Target: the type II toxin-antitoxin system mRNA interferase toxin, RelE/StbE family, from Bacteria: MFQIRFLEKANHQLKKLEKNKTYKIQFKAVVKALAYLEQNPKHPSLKTHRYSGFSFVKKQVFEAYAQNHTSGAYRIFWYYGENNTIVIISITAHP

Starting binder, a nanobody numbered sequentially along the chain: QVQLQESGGGSVQAGGSLTLSCAASGYGYYLLSMGWFRQAPGKENEGVAAISTNFGTTTYADSVKGRFTISRDNAKDTVYLRMNSLKPEDTAIYYCASKQSFRANLDGFAYWGQGTQVTVSS

Structure prediction before any mutation:
């Protein structure tokens, strides 16, 4: 079981997504994916894989999917932090 | 850092009702679960209720089930505790708390408010 920490950009993105009622389905999918990350980052629905972006991060970055039964699934970019923490870098709709 | 501020405490007769509010502020964290705890004089801190963000999952202590309702404003970092059918044994300092976990159980809370007094007289 991990603790989840949000970098400032990810925190802002998640709050903005929560406030916009048009994206209620996408927001629920993101929250469900974050709950899977908390329990097991290797959960099959996340399709977790390595990602080469975010060069300011000195640790291996991963990408996970927030499945919503559409082709426009949101993506969650994250890395393993200290003390059993998952650090969320960014939450975005675009590949 | 996260700051939690309780409000809505006060004095009420047994059988009455109160609603507590907790406003969260600060940066760097999205609050995944929020909860209420209480401490009566001479007693240990006990969990009252917890709620997970957007799952709506709630947990209540047995002593308050059916009388207390926890809720959260999804558009604000605010959690509420509606307390009905209050009893003298509900008299305590009530604390708002939060944690970075979606599990709405009554442990693992890391961020705490300053507390608000609730007094229920016979």
């Amino acid at each position: 079981m991990f603790q989840i920490r949000f970098l400032e950009k990810a925190n802002h993105q998640l709050k903005k997504l929560e406030k916009n009622k048009t994206y209620k389905i996408q927001f629920k999918a993101v929250v469900k994916a974050l709950a899977y990350l908390e329990q097991n980052p290797k959960h099959p629905s996340l399709k977790t894989h390595r990602y080469s972006g975010f060069s300011f991060v000195k640790k291996q970055v991963f990408e996970a999917y927030a499945q919503n039964h559409t082709s426009g699934a949101y993506r969650i970019f994250w890395y393993y932090g200290e003390n059993n923490t998952i650090v969320i870098i960014s939450i975005t709709a675009h590949p | 850092q996260v700051q939690l501020q309780e409000s809505g405490g006060g004095s009420v007769q047994a059988g009455g009702s109160l609603t507590l509010s907790c406003a969260a502020s600060g940066y760097g964290y999205y609050l995944l679960s929020m909860g209420w705890f209480r401490q009566a004089p001479g007693k240990e801190n006990e969990g009252v209720a917890a709620i997970s963000t957007n799952f709506g999952t709630t947990t209540y202590a047995d002593s308050v089930k059916g009388r207390f309702t926890i809720s959260r404003d999804n558009a604000k970092d605010t959690v509420y505790l509606r307390m009905n059918s209050l009893k003298p044994e509900d008299t305590a300092i009530y604390y708002c708390a939060s944690k970075q976990s979606f599990r709405a159980n009554l442990d693992g809370f890391a961020y705490w408010g300053q507390g608000t007094q609730v007094t229920v007289s016979s």

Everything below, poses and binding calls alike, comes out of structure prediction; nothing here has been measured.

The site combines the target's N-terminal strand (Gln3 to Phe6) with two helical stretches. The middle is greasy: Phe6, Leu14, Phe27, Val31, Leu34 and Ala35. Around it sit charges, with Lys15, Lys28, Lys32 and Arg5 positive and Glu8, Glu18 and Glu38 negative.

In the starting pose, the binder's CDR1 tyrosines lie over the strand and first helix. Phe55 in CDR2 sits against Val31, Lys32 and Ala35. In CDR3, Phe102 covers Val31, Leu34 and Ala35, Ser101 hydrogen-bonds to Glu38, and the Gln100 side chain hydrogen-bonds to the backbone of Ile4. Each trial is made on the incumbent, the best design so far.

**Trial 1: p.Tyr27Trp**

Tyr27, in CDR1, rests against target Glu8. The mutation swaps one aromatic for a larger one.

Entry for the p.Tyr27Trp variant of this binder. Verdict: impaired binder, by prediction. The incumbent stays.

The model finds no reliable placement for Trp27. Its greater bulk may fit poorly beside Glu8, but the contacts don't settle it.

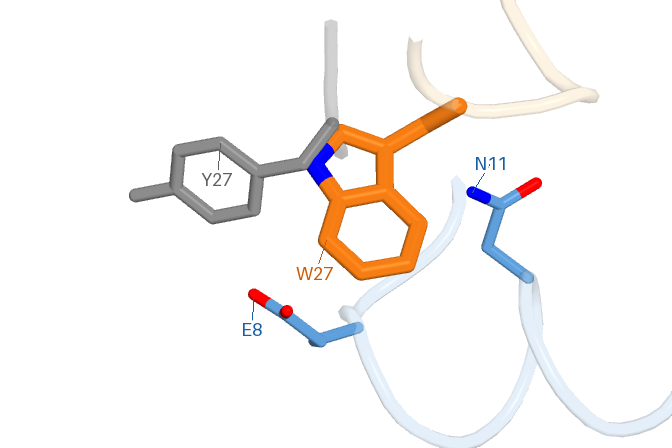
Close-up of p.Tyr27Trp, with the old side chain in gray, the new one in orange and target residues Glu8 and Asn11 in blue. In every panel, a dashed line is a polar contact in that particular model; the description keeps to bonds found in a majority of the models.

**Trial 2: p.Tyr29Arg**

Tyr29, also in CDR1, lies against target Arg5. The mutation replaces a neutral ring with a long, positively charged chain.

The predicted outcome of p.Tyr29Arg is a loss of binding to the target, so the incumbent stays.

Arg29 leaves Arg5 and makes only faint contact with Asn11 and Lys15, while Gln100 loses its hydrogen bond to Ile4. Like charges are a probable reason, since both Arg5 and Lys15 are positive.

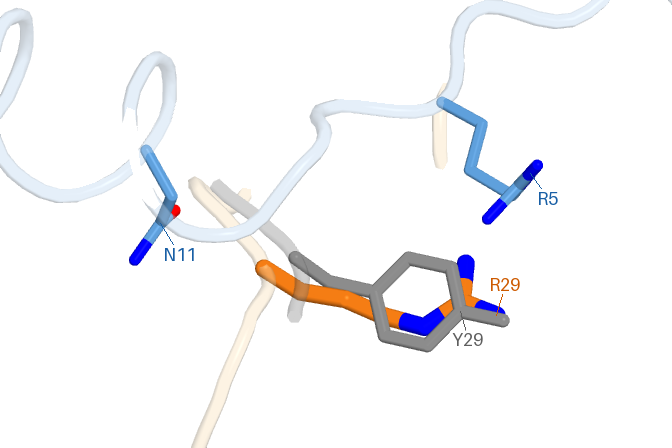
Close-up of p.Tyr29Arg, with target residues Arg5 and Asn11.

**Trial 3: p.Gly26Trp + p.Leu32Ala + p.Asn54Gly**

Gly26 (CDR1) has no steady contact with the target. Leu32 (CDR1) packs against Ile4 and Phe6, and Asn54 (CDR2) against Phe27.

Assessed p.Gly26Trp + p.Leu32Ala + p.Asn54Gly; the binder is predicted to outperform the incumbent. All three mutations carry forward.

Trp26 now packs on Lys15, and its backbone hydrogen-bonds to the same residue. Ala32 touches nothing steadily, and Gly54 only grazes Val31, Lys32 and Ala35. Tyr30 and Thr53 both gain Val31, and Phe55 gains Tyr36, though Tyr27 loses Glu8. The broad new Trp26 surface may help, but the three changes came together and none can be credited alone.

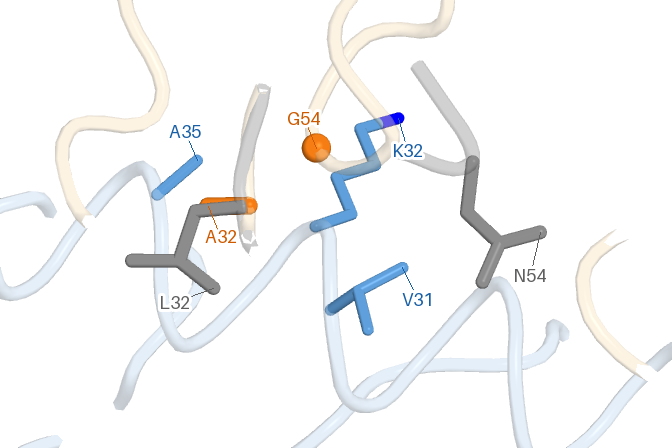
Close-up of p.Asn54Gly and p.Leu32Ala, the old binder laid onto the new pose, with target residues Val31, Lys32 and Ala35.

**Trial 4: p.Ser52Ala**

Ser52 is in CDR2 and has no steady contact with the target. The mutation removes only its hydroxyl.

Against the target, the p.Ser52Ala variant is predicted to perform far worse than the incumbent, which stays.

No dependable pose comes back for Ala52. As the old residue touches nothing, the contacts don't explain so large a drop.

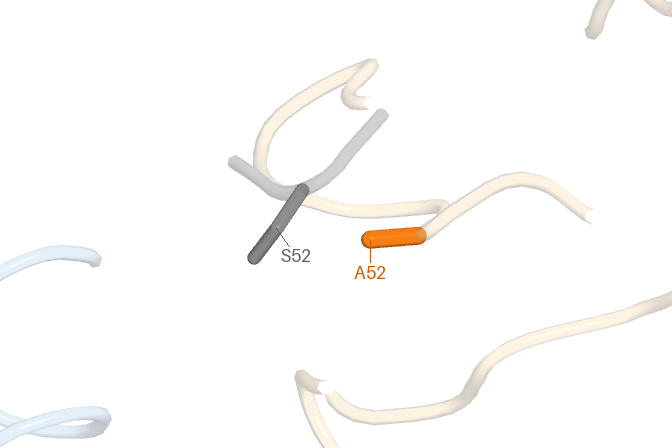
Close-up of p.Ser52Ala; no target residue is close enough to be drawn.

**Trial 5: p.Tyr30Phe + p.Ser101Pro + p.Arg103Pro**

Tyr30 packs on Phe6, Leu14, Phe27 and Val31. In CDR3, Ser101 hydrogen-bonds to Glu38 and Arg103 packs on Met1.

Note re p.Tyr30Phe + p.Ser101Pro + p.Arg103Pro: predicted to weaken affinity for the target severely. The incumbent stays.

None of the three new residues is placed with confidence. Proline's side chain cannot replace serine's hydrogen bond to Glu38, which may contribute, but the trial cannot separate the three mutations.

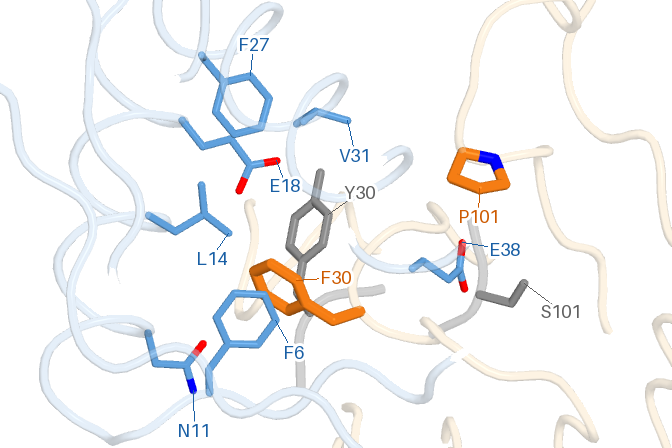
Close-up of p.Tyr30Phe and p.Ser101Pro, with target residues including Phe6, Leu14, Phe27, Val31 and Glu38.

**Trial 6: p.Tyr27Trp + p.Gly28Lys + p.Phe102Val**

Tyr27 now only brushes Glu8 and Asn11, and Gly28 only brushes Asn11. Phe102 is far more engaged: it packs on Val31, Leu34, Ala35 and Glu38, and its backbone hydrogen-bonds to Glu38.

Entry for the p.Tyr27Trp + p.Gly28Lys + p.Phe102Val variant of this binder. Verdict: severely impaired binder, by prediction. The incumbent stays.

The model commits to no position for any of the new side chains. Valine offers less greasy surface than phenylalanine, a plausible cost, though the loss belongs to the trio.

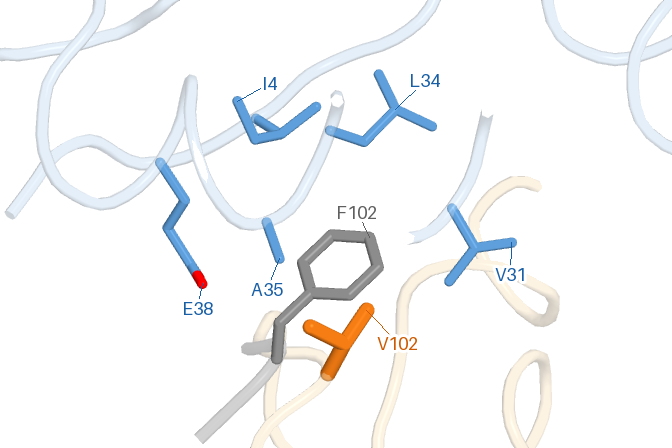
Close-up of p.Phe102Val, with target residues Ile4, Val31, Leu34, Ala35 and Glu38.

**Trial 7: p.Leu31Pro**

Leu31 sits in CDR1 among the contacting tyrosines but has no steady contact of its own.

The predicted outcome of p.Leu31Pro is a gain in binding to the target. Pro31 carries forward.

Pro31 doesn't touch the target either. Nearby, the Gly28 backbone gains a hydrogen bond to Asn11, while framework Asn74 loses its packing on Glu18. Proline is rigid, so it may help hold the loop in a useful shape, but the contacts give only indirect support.

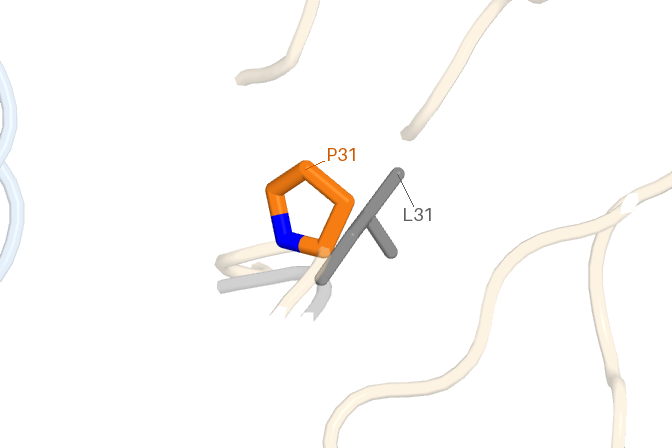
Close-up of p.Leu31Pro; no target residue is close enough to be drawn.

**Trial 8: p.Asn105Ser**

Asn105 is in CDR3, with no steady contact with the target. The mutation exchanges one small polar residue for another.

Assessed p.Asn105Ser; the binder is predicted to perform like the incumbent, which stays.

Ser105 makes no steady contact either, which fits a position where the target has little say.

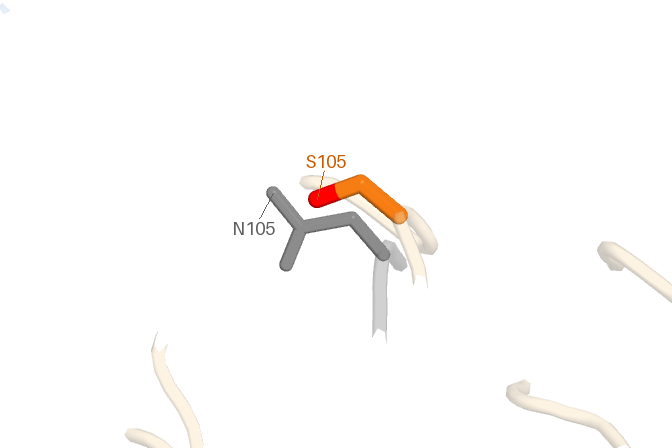
Close-up of p.Asn105Ser; no target residue is close enough to be drawn.

**Trial 9: p.Gly54Arg**

Gly54, carried since trial 3, skims Val31, Lys32 and Ala35. The mutation puts a long, positive side chain there.

Against the target, the p.Gly54Arg variant is predicted to perform far worse than the incumbent, which stays.

Arg54 gets no trustworthy placement. Lys28 and Lys32 are close by, so bulk and charge repulsion are both likely problems.

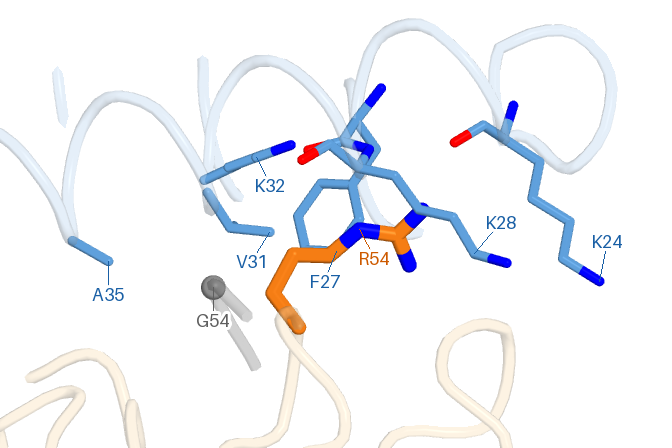
Close-up of p.Gly54Arg, the variant laid onto the earlier design's pose, with target residues including Lys24, Lys28, Val31 and Lys32.

**Trial 10: p.Trp26Gly + p.Gln100Leu + p.Arg103Ser**

Trp26 packs on Lys15 and hydrogen-bonds to it through its backbone. The Gln100 side chain hydrogen-bonds to the backbone of Ile4, and Arg103 lightly touches Met1 and Glu38.

Note re p.Trp26Gly + p.Gln100Leu + p.Arg103Ser: predicted to weaken affinity for the target severely. The incumbent stays.

No new residue is placed reliably. Glycine has no side chain to cover Lys15, and leucine cannot make glutamine's hydrogen bond. Either could matter, and the trial doesn't say which.

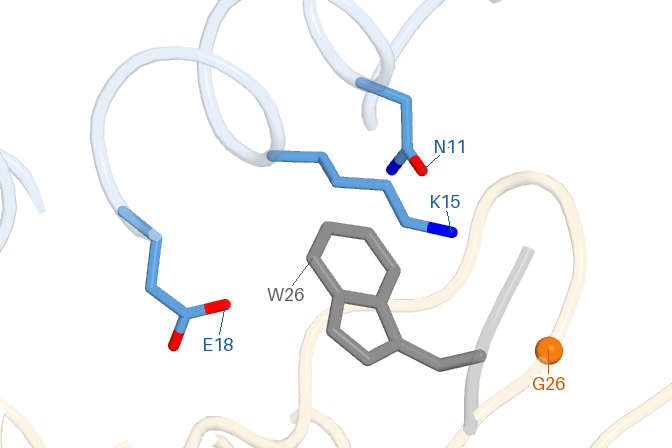
Close-up of p.Trp26Gly, the variant laid onto the earlier design's pose, with target residues Asn11, Lys15 and Glu18.

**Trial 11: p.Gln100Ile**

Here Gln100 is changed alone. Its side chain still holds the hydrogen bond to the backbone of Ile4, and the mutation gives that up for a branched, greasy side chain.

Entry for the p.Gln100Ile variant of this binder. Verdict: improved binder, by prediction. Ile100 carries forward.

Ile100 packs on Gln3, and Tyr29 joins it there. The Gly28 backbone gains a hydrogen bond to the backbone of Phe6, and Tyr27 trades a hydrogen bond to Glu8 for packing on Asn11. An apolar side chain gives up little by leaving water, which may outweigh the lost hydrogen bond.

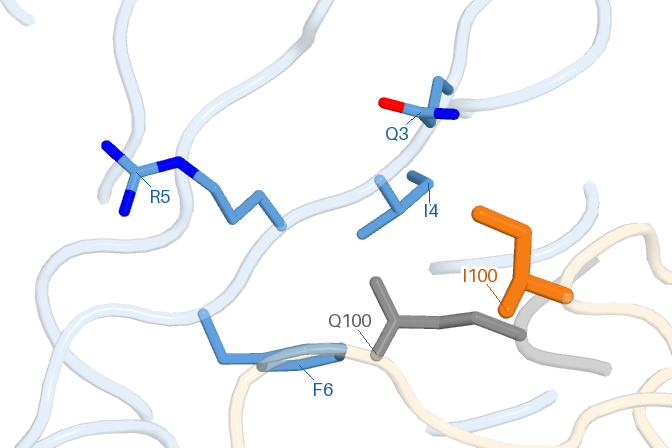
Close-up of p.Gln100Ile, with target residues Gln3, Ile4, Arg5 and Phe6.

**Trial 12: p.Trp26Gly + p.Gly54Val + p.Phe109Glu**

Trp26 now packs on Leu14 as well as Lys15 and keeps its backbone hydrogen bond to Lys15. Gly54 skims Lys28, Val31, Lys32 and Ala35. Phe109, in CDR3, has no steady contact.

The predicted outcome of p.Trp26Gly + p.Gly54Val + p.Phe109Glu is a large loss of binding to the target. The incumbent stays.

The new residues have no dependable pose. Lost tryptophan surface and added bulk at 54 are both candidates, but the cause can't be assigned.

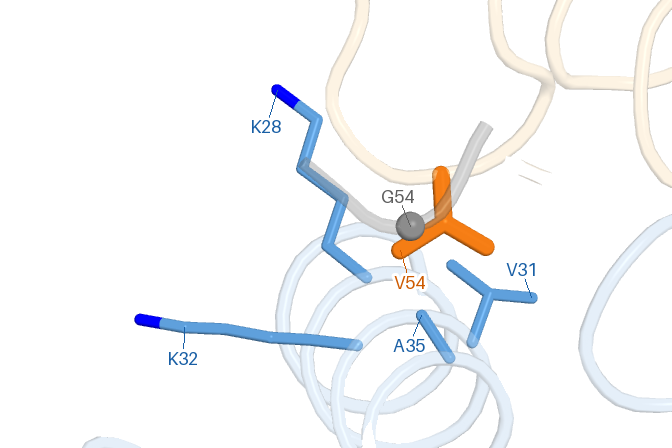
Close-up of p.Gly54Val, the variant laid onto the earlier design's pose, with target residues Lys28, Val31, Lys32 and Ala35.

**Trial 13: p.Tyr29His + p.Tyr30Asn + p.Thr53Ile**

Tyr29 packs on Gln3 and Arg5, Tyr30 on Phe6, Leu14 and Val31, and Thr53 on Val31.

Assessed p.Tyr29His + p.Tyr30Asn + p.Thr53Ile; the binder is predicted to fall far behind the incumbent, which stays.

All three replacements lack a confident position. Asparagine is small and polar, a poor match for the greasy patch under Tyr30, though the other two changes may share the blame.

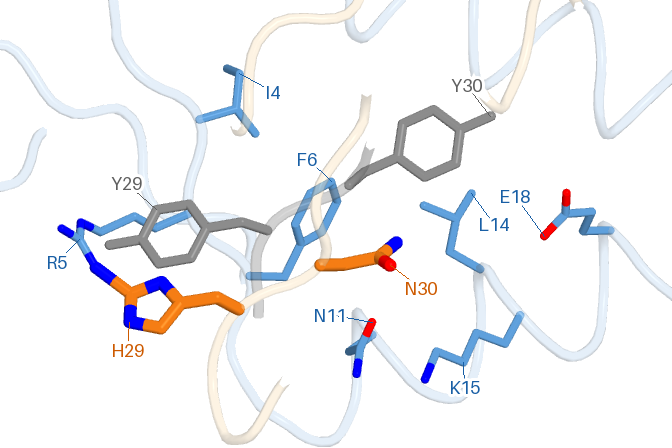
Close-up of p.Tyr30Asn and p.Tyr29His, with target residues including Arg5, Phe6, Leu14 and Lys15.

**Trial 14: p.Tyr27Thr + p.Thr53Leu + p.Phe55Gly**

Tyr27 packs on Asn11, Thr53 on Val31, and Phe55 on Lys32, Ala35 and Tyr36.

Against the target, the p.Tyr27Thr + p.Thr53Leu + p.Phe55Gly variant is predicted to perform far worse than the incumbent, which stays.

Leu53 reaches Glu18, Phe27 and Val31, but Thr27 barely meets Asn11 and Gly55 meets nothing. Trp26 also loses Leu14 and its hydrogen bond to Lys15. Losing the Phe55 ring is a likely cost, though not an isolated one.

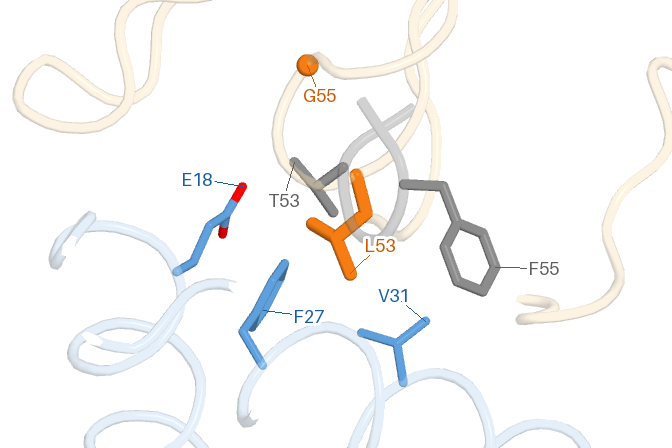
Close-up of p.Thr53Leu and p.Phe55Gly, the old binder laid onto the new pose, with target residues Glu18, Phe27 and Val31.

**Trial 15: p.Phe102Leu**

Phe102 packs on Val31, Leu34, Ala35 and Glu38, with its backbone hydrogen-bonded to Glu38. Leucine stays greasy but lacks the ring.

Note re p.Phe102Leu: predicted to weaken affinity for the target severely. The incumbent stays.

Leu102 has no reliable pose. This mutation stands alone, so the model appears to need the broad, flat aromatic here, not just any greasy side chain.

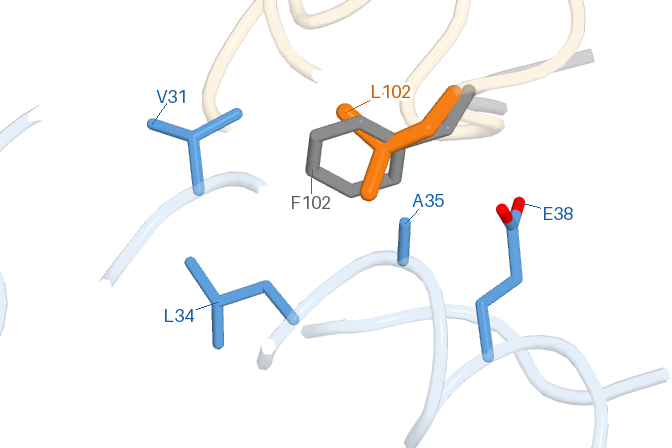
Close-up of p.Phe102Leu, with target residues Val31, Leu34, Ala35 and Glu38.

**Trial 16: p.Trp26Gly + p.Tyr30Phe + p.Ile100Gln**

Trp26 covers Leu14 and Lys15, Tyr30 packs on Phe6, Leu14 and Val31, and Ile100 packs on Gln3. Two of these mutations restore starting residues.

Entry for the p.Trp26Gly + p.Tyr30Phe + p.Ile100Gln variant of this binder. Verdict: severely impaired binder, by prediction. The incumbent stays.

Gly26 loses its contacts, and Gln100 recovers its hydrogen bond to the backbone of Ile4. Phe30 still packs on Phe6 and Leu14, adding Glu18 and Phe27 but dropping Val31. The Gly28 backbone loses its hydrogen bonds to Phe6 and Asn11. Less greasy cover at 26 and 100 may be to blame, but the role of Phe30 stays open.

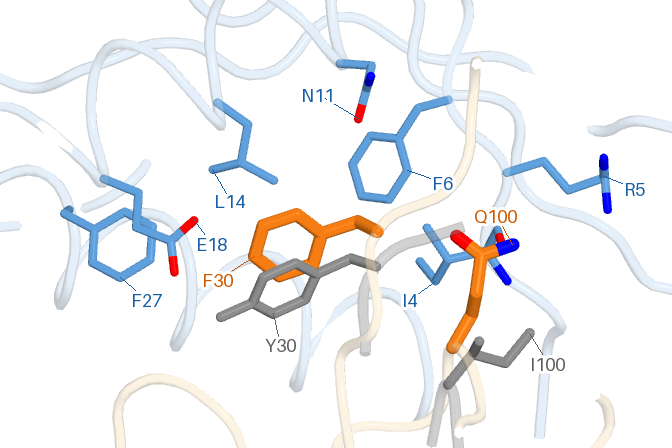
Close-up of p.Tyr30Phe and p.Ile100Gln, with target residues including Ile4, Phe6, Leu14 and Phe27.

**Trial 17: p.Tyr30Gln**

Tyr30 is changed alone, from its place on Phe6, Leu14 and Val31. Glutamine is polar and has no ring.

The predicted outcome of p.Tyr30Gln is a large loss of binding to the target, and the incumbent stays.

Gln30 finds no settled pose. A polar chain is a poor exchange for an aromatic ring over three greasy residues, which is the likely reason.

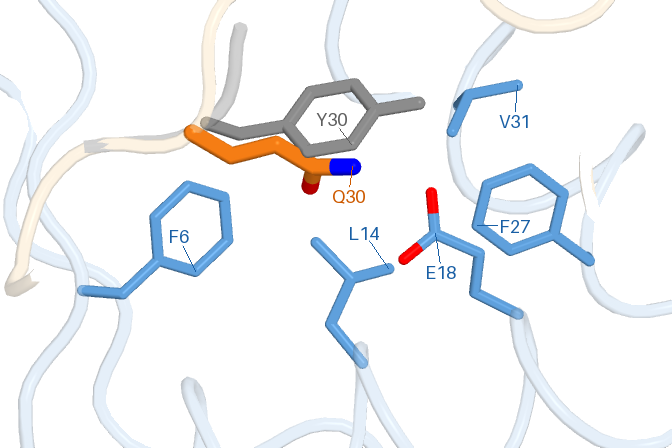
Close-up of p.Tyr30Gln, the variant laid onto the earlier design's pose, with target residues including Phe6, Leu14, Phe27 and Val31.

**Trial 18: p.Trp26Gly + p.Gly54Asn + p.Ile100Gln**

Trp26 covers Leu14 and Lys15, Gly54 skims the second helix, and Ile100 packs on Gln3. All three mutations return to starting residues.

Assessed p.Trp26Gly + p.Gly54Asn + p.Ile100Gln; the binder is predicted to fall far behind the incumbent, which stays.

Asn54 does pack on Val31, but Gly26 hardly reaches Lys15 and Gln100 only grazes Ile4 and Phe6. The Gly28 backbone hydrogen bonds disappear too. The lost greasy surface at 26 and 100 may outweigh the contact gained at 54.

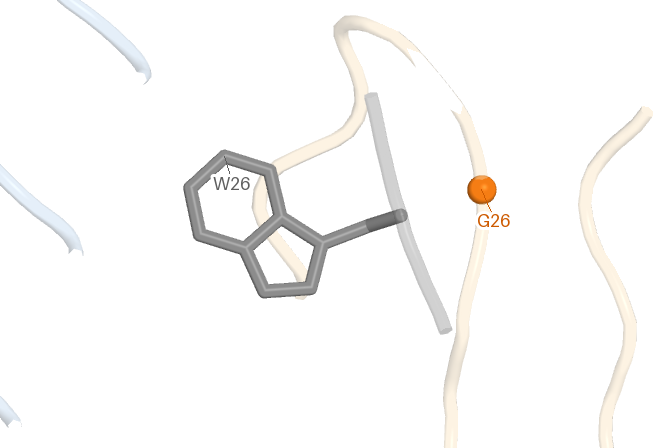
Close-up of p.Trp26Gly, the old binder laid onto the new pose; no target residue is close enough to be drawn.

**Trial 19: p.Trp26Leu + p.Tyr30Glu + p.Ile100Val**

The old contacts are unchanged: Trp26 on Leu14 and Lys15, Tyr30 on Phe6, Leu14 and Val31, and Ile100 on Gln3.

Against the target, the p.Trp26Leu + p.Tyr30Glu + p.Ile100Val variant is predicted to perform far worse than the incumbent, which stays.

None of the new side chains is placed confidently. A negative charge over the greasy patch, with Glu18 nearby, is the likeliest trouble, but the trial doesn't isolate it.

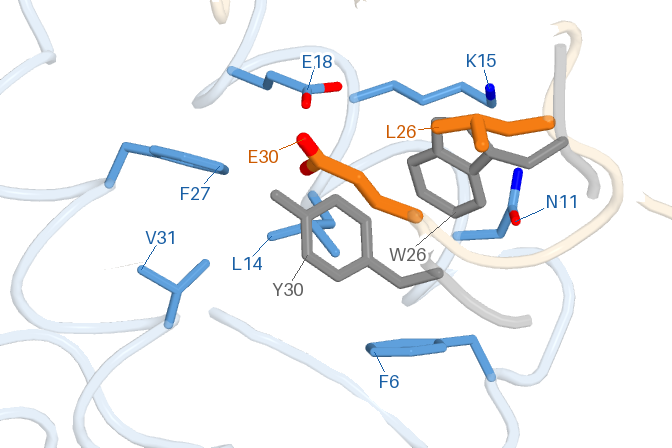
Close-up of p.Tyr30Glu and p.Trp26Leu, the variant laid onto the earlier design's pose, with target residues including Phe6, Leu14, Lys15 and Glu18.

**The best design**

The overall best is the trial 11 binder, which carries p.Gly26Trp, p.Leu31Pro, p.Leu32Ala, p.Asn54Gly and p.Gln100Ile. It is predicted to bind far better than the start: QVQLQESGGGSVQAGGSLTLSCAASWYGYYPASMGWFRQAPGKENEGVAAISTGFGTTTYADSVKGRFTISRDNAKDTVYLRMNSLKPEDTAIYYCASKISFRANLDGFAYWGQGTQVTVSS

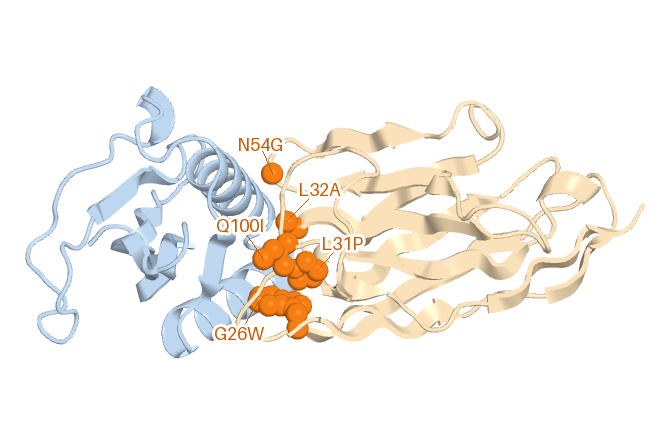
The whole final complex, target in pale blue and binder in pale orange, with the side chains that differ from the start as orange spheres.

**What this target wants from a binder**

The predictions favor broad aromatic cover over the greasy middle of the site. Phe102 is the clearest case: leucine alone costs a great deal, and valine fails in company. Tyr30 is next, since glutamine alone is heavily penalized; phenylalanine there was never tested by itself. Phe55 probably belongs with them, though it was removed only alongside other changes.

Along the strand, an apolar Ile100 is favored over glutamine. Leucine and valine appeared there only in losing combinations, so they remain unresolved. Tyr29 should stay neutral, because arginine beside Arg5 is predicted to hurt. Tyr27 is favored over tryptophan.

Trp26 looks useful over Leu14 and Lys15, but it arrived with two other mutations and was never removed alone. Position 54 seems to want something small: arginine alone is strongly disfavored, and the losses with valine and asparagine fit without proving it. Ser101 is worth keeping for its hydrogen bond to Glu38.

Some positions matter without touching the target. Pro31 is predicted to help and Ser52 to be needed, while residue 105 tolerates serine. One loose end is framework Asp77, which sits near Glu18 with the same charge in the best design.

Above all, avoid polar or charged side chains at 30, positive charge at 29 and 54, and any trimming of the ring at 102.